Substitutions in a minibinder against ParE

A tyrosine on a strand near the N-terminus marks one end of this site on the target, the plasmid stabilization protein ParE from Pseudomonadaceae. The rest is mostly helical, mixing hydrophobic and polar side chains. Every structure and binding outcome here is computed, not measured.

Target: MKYRISAEARQDLADILVYSAQHFGSAARKRYQSLLVSSFNLIAAEPYGPVSLPRDELQEGLRSLYLAHAQRGIPSEQRVGQPRHVVFYRIAADDVIEIVRLLHDLMEPKEHLASPQ

Starting binder, 83 residues: QPLPPFDLNDIDELVAALFLVHLEHRNVRLAKEFKKLSQEIKDRADEVSDLFAEAFDTEDMDTMRRTIKLGKKFIADAEKAMQ

Folding the sequences together gives this model.
Amino acid sequence: MKYRISAEARQDLADILVYSAQHFGSAARKRYQSLLVSSFNLIAAEPYGPVSLPRDELQEGLRSLYLAHAQRGIPSEQRVGQPRHVVFYRIAADDVIEIVRLLHDLMEPKEHLASPQ
Amino acid sequence: QPLPPFDLNDIDELVAALFLVHLEHRNVRLAKEFKKLSQEIKDRADEVSDLFAEAFDTEDMDTMRRTIKLGKKFIADAEKAMQ
């Protein structure tokens, strides 16, 4: 299934990678890059899969996936030790996935999710 | 909100910019219409994939800047071909 990344989610991705490189180094950032790709592959393959959580209490049709669930396809020595982000997405009409935000698990989602478009 | 400009002289920001183009390149190849494109365009897509792999592996800043440029051009060409 095709996906698109919102302007806010693109900024979230950039901030995550810059922060990771600056505070944990390039090796940690590379592991986080692999995890992010694995998470988008998982969402594209199984948008309603068993590790996807409905989040209709935040916005109708919204779903979330904790990045930790996308580590299965990654060799254990290349995994992120404590992945801290959650991908928020929805399935739009025309079977296109919208990646809405990537938020740290300590953030309150209500404060960081815009009104539905 | 538009994405702020990346400082392509800062390696961390350059990698973030490269990663975003990489995701867009992966996404355009998922399109149903892309699968109907010519073999020449599909071969170019694979060549661009190799450029991303080299850029991420070496972390050479000039290689990353070139790969961003070539990746964006491919994405634009592929999207136009699918119209």

Each design is made from and compared with the reference, the best design so far, initially the starting binder. Substitutions always refer to the binder.

What happens to binding in the F19Y/E59L design?

Result: It is predicted to fall sharply. In the reference, F19 on helix 1 nestles among target L17, Q33, L36 and V37, while loop residue E59 forms salt bridges with target R29 and K30. The variant cannot be placed reliably. Burying a hydroxyl and removing a charge could both contribute.

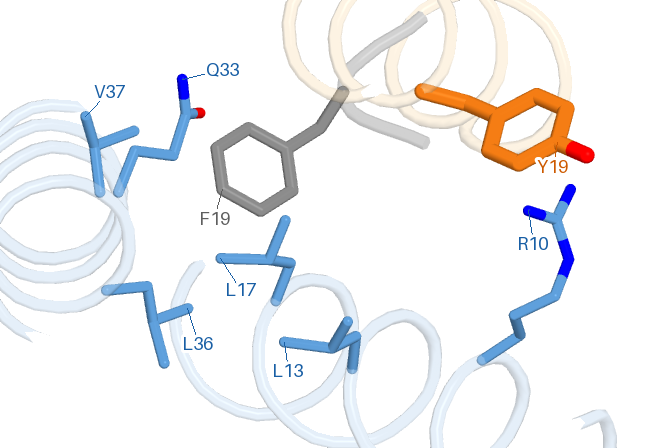
F19Y overlaid on the reference pose near target L17, Q33, L36 and V37, with the old side chain gray, the new one orange and target residues blue. Here and below, any dashes link polar atoms that lie close in one sampled model; only those that persist from model to model count as bonds in the text.

What verdict would you give E13F/F19Y for binding the target?

Result: Unfavourable; predicted binding drops steeply. Binder E13, on helix 1, only grazes target V18 in the reference, and the variant has no dependable pose. Suspicion falls on the recurring tyrosine, although it is not tested alone.

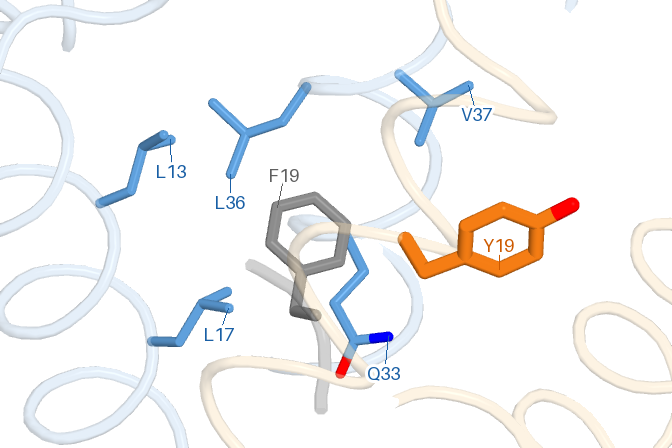
F19Y overlaid on the reference pose beside target L17, Q33, L36 and V37.

Can you tell me whether binding gets worse or better with L3N/L20R?

Result: Much worse, the prediction says. The binder's L3, in a loop, ordinarily rests on target R10 and Q11, and its L20, on helix 1, on target R10 and L13. No convincing complex emerges. Both substitutions remove hydrophobic surface, and arginine may also repel target R10.

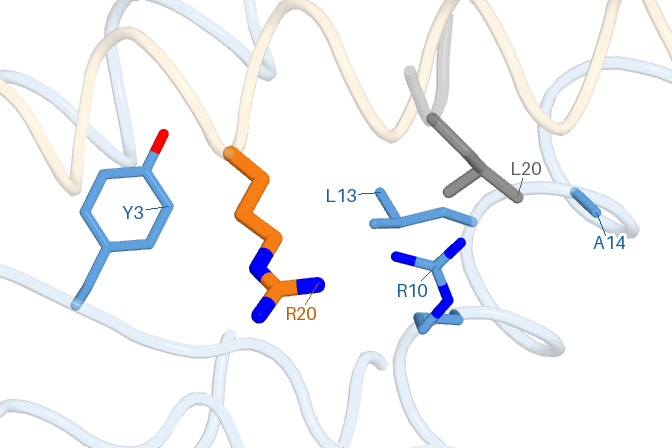
L20R overlaid on the reference pose near target Y3, R10, L13 and A14.

Would swapping the reference for E24D improve our hit?

Result: Yes, a predicted improvement. Glutamate at this helix 1 position merely brushes target R10, whereas aspartate forms a salt bridge with it. The shorter side chain may hold the same charge in a better position. E24D is carried forward.

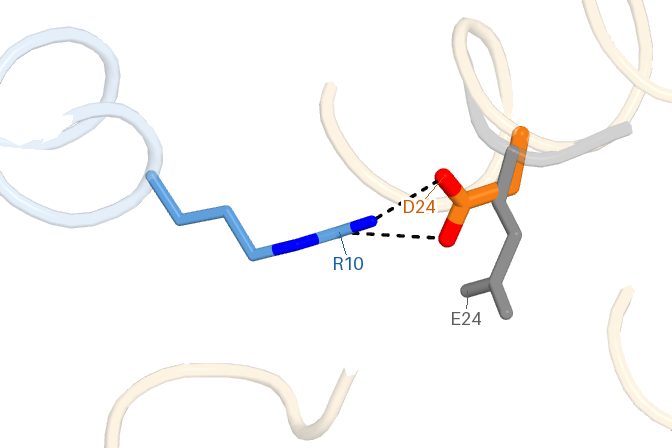
E24D beside target R10.

What happens to binding with V15I/L23V?

Result: It is expected to go down. On helix 1, either residue at position 15 leans on target R29. Binder V23 keeps leucine's partners, target I5 and F40, and adds target Y3. The contacts alone do not explain the decline, though two more strongly hindered or differently shaped side chains may fit less snugly.

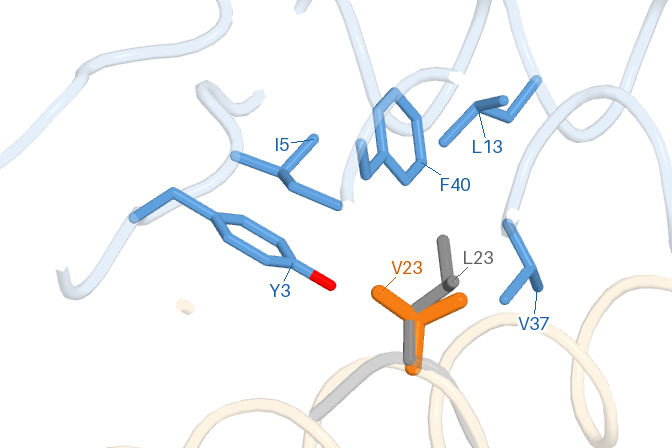
L23V with target Y3, I5 and F40.

What verdict would you give F19Y/D57Y?

Result: Unfavourable; modelled binding falls a long way. Binder D57, on helix 3, only skims target K30 in the reference, and the variant's placement is uncertain. Tyrosine's hydroxyl in the largely hydrophobic surroundings of binder F19 is again the likelier cause.

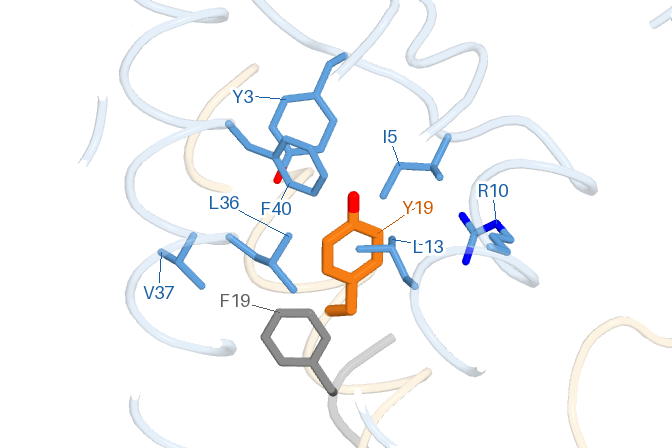
F19Y overlaid on the reference pose near target L13, L36, V37 and F40.

Does binding get worse or better with I11H/L70I?

Result: Better, by prediction. On helix 1, I11 has no lasting target contact, while histidine just reaches target R29. Position 70, on helix 4, makes no steady contact either way, and binder Q1 stops resting on target R10. These contacts do not explain the gain or single out either substitution. Both join the reference.

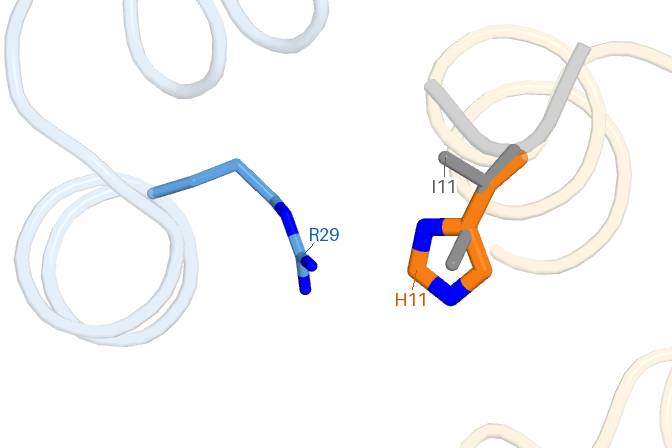
I11H beside target R29.

Would swapping the reference for L37A improve our hit?

Result: No, it is predicted to be a lateral change. Neither leucine nor alanine at this binder loop position engages the target consistently, which probably explains the indifference. The reference keeps leucine.

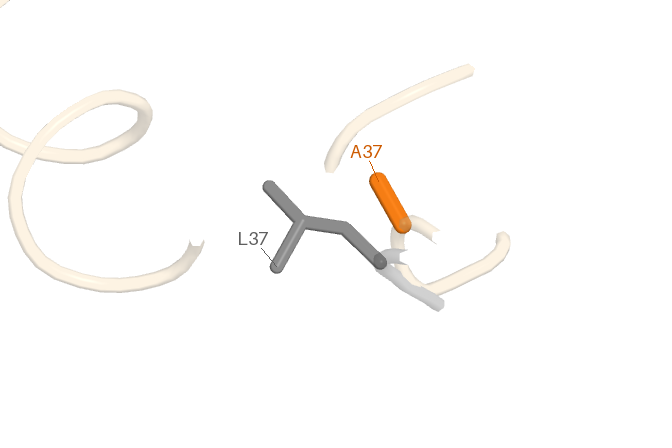
L37A, with no target residue close enough to be drawn.

What happens to binding in the Q1N/H22M design?

Result: It is expected to stay put. At the binder's tip, glutamine's glancing contact with target A7 gives way to an asparagine that hydrogen-bonds to the backbone of target I5 and lies against target R10. Position 22, on helix 1, grazes target V37 either way. Meanwhile, binder L3 loses target R10 and binder R26 loses target V37, so gains and losses may cancel. Neither substitution is kept.

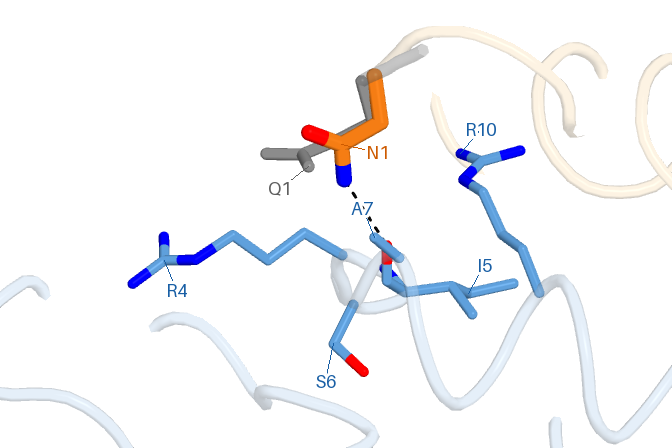
Q1N with target I5, A7 and R10.

What verdict would you give F19N?

Result: Unfavourable; computed binding drops heavily. The ring that sat among target L17, Q33, L36 and V37 is gone, and no trustworthy pose remains. This substitution isolates binder position 19 and suggests that a small polar side chain cannot fill that pocket.

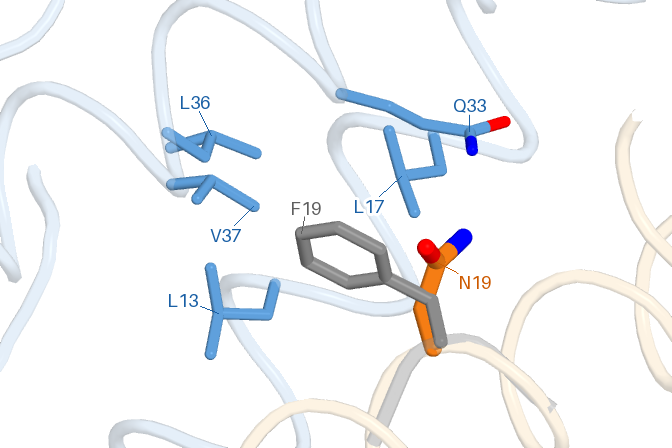
F19N overlaid on the reference pose among target L17, Q33, L36 and V37.

Can you tell me whether binding gets worse or better with D10N/N27S?

Result: Better, according to the prediction. Binder loop position 10 has no persistent target contact before or after. On helix 1, S27 lies against target Y3 and hydrogen-bonds to its backbone, just as asparagine does. Serine may fit more easily, or losing a negative charge may help, but the contacts cannot tell us which. Both substitutions are carried forward.

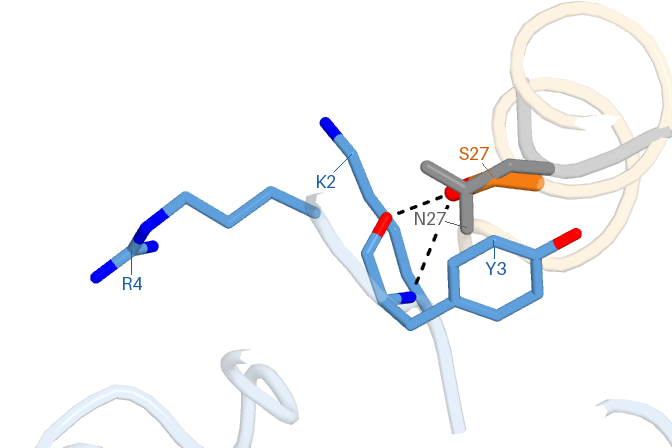
N27S beside target K2, Y3 and R4.

Would swapping the reference for D24E/L30D improve our hit?

Result: No, a predicted setback. Binder L30, on helix 1, covers target Y3, and aspartate gives up that contact, plausibly because a carboxylate suits an aromatic ring poorly. Binder E24 retains the salt bridge to target R10 here, but it reverses an earlier gain and may share the blame.

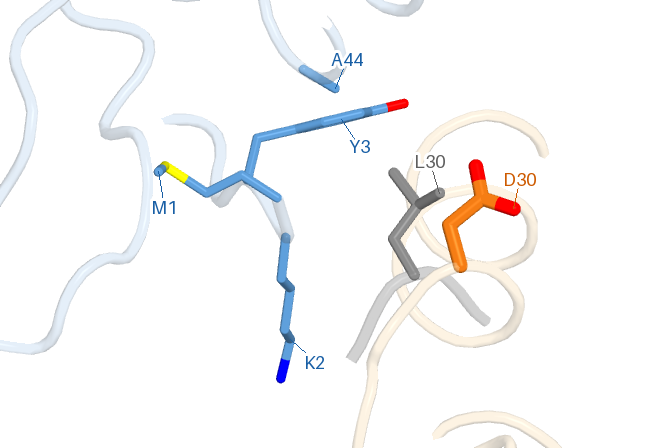
L30D near target M1, K2, Y3 and A44.

What happens to binding with F19L?

Result: It is predicted to go down. Leucine still meets target L17 and Q33 but loses target L36 and V37, and binder L3 slips off target R10. Hydrophobicity seems to preserve part of the fit, while spanning the pocket takes the larger ring.

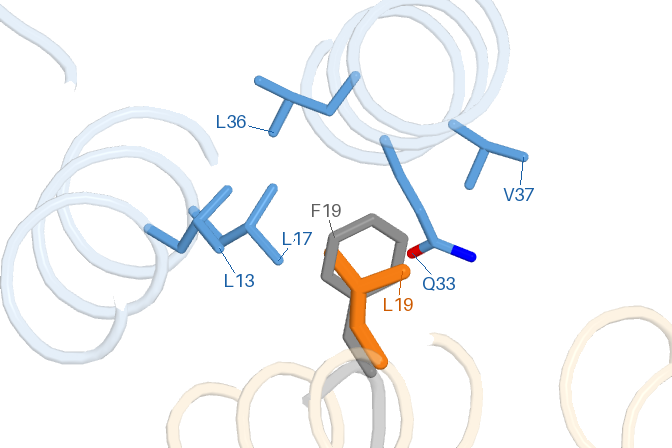
F19L among target L17, Q33, L36 and V37.

What verdict would you give F19Y/F56I?

Result: Unfavourable; predicted binding is far weaker. Binder Y19 contacts target L17 and Q33, hydrogen-bonding to the latter, but loses target L36 and V37. On helix 3, F56 brushes target K30 and Q33, and isoleucine only the former. New contacts from binder L3 to target Q11 and binder L23 to target V37 do not compensate. The hydroxyl may draw the ring away from its hydrophobic partners.

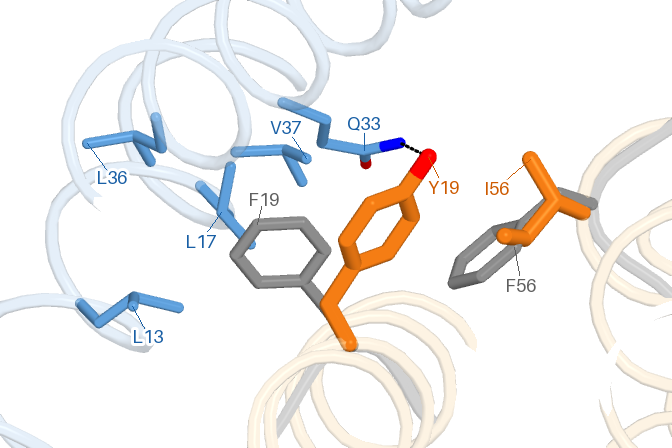
F19Y/F56I with target L17, Q33, L36 and V37.

Does binding get worse or better with L20Y/S27L?

Result: Far worse, as modelled. The reference fits L20 against target R10 and L13, and S27 against target Y3, but the variant finds no reliable arrangement. Both replacements are bulkier and may crowd the interface, and leucine's side chain cannot hydrogen-bond to the target strand.

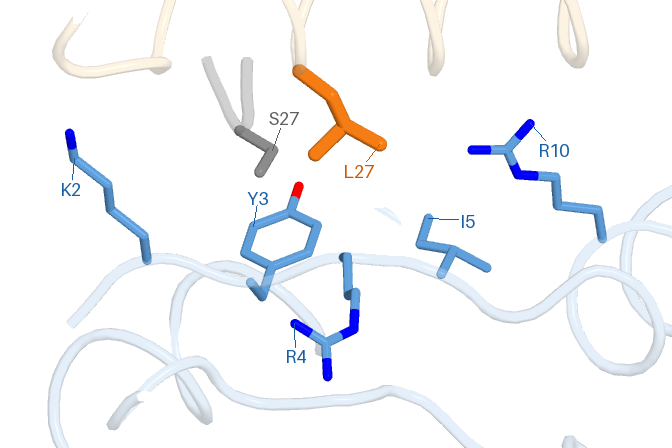
S27L overlaid on the reference pose near target K2, Y3, R4 and I5.

Would swapping the reference for Q1D/K32E improve our hit?

Result: No, predicted binding is about level. The binder's first residue trades faint contacts with target I5 and R10 for faint ones with target I5, S6 and A7. Position 32, on helix 2, has no regular target partner with either charge. Both seem peripheral, and the reference stands.

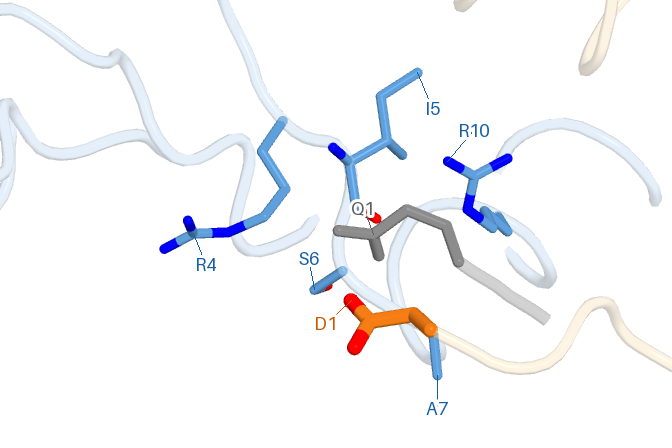
Q1D near target I5, S6, A7 and R10.

The best design overall carries D10N/I11H/E24D/N27S/L70I and is predicted to bind far better than the start, with a confidently modelled interface.

Final binder: QPLPPFDLNNHDELVAALFLVHLDHRSVRLAKEFKKLSQEIKDRADEVSDLFAEAFDTEDMDTMRRTIKIGKKFIADAEKAMQ

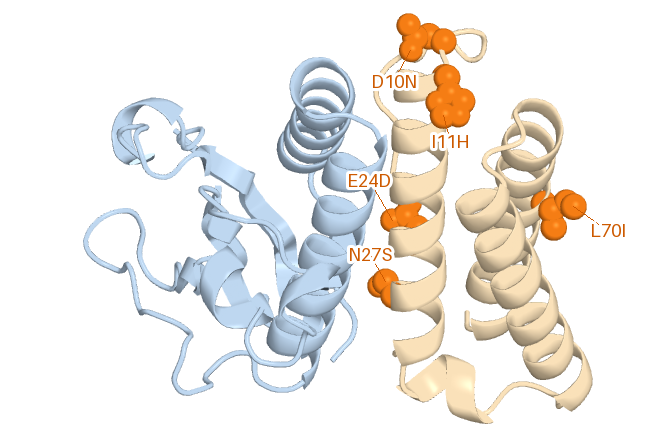
The whole final complex, with the target pale blue, the binder pale orange and the side chains of D10N/I11H/E24D/N27S/L70I as orange spheres.

The predictions favour a binder whose first helix lays hydrophobic side chains along ParE. The clearest preference is phenylalanine at position 19, spanning target L17, Q33, L36 and V37. Leucines accompany it at position 20 against target R10 and L13, at 23 against target I5 and F40, and at 30 against target Y3, although their evidence comes from paired substitutions.

Around this core, the favoured polar residues are aspartate at 24 for target R10 and a small hydrogen-bonding residue, such as serine, at 27 for the backbone of target Y3. The best model also keeps binder R26 hydrogen-bonded to target N41 and binder E59 paired with target R29 and K30. Binder positions 1, 22, 32 and 37 appear to tolerate the substitutions tried. The predictions argue against a smaller, polar or hydroxyl-bearing residue at 19 and, less directly, against charge at 20 or 30 and extra bulk at 20 or 27.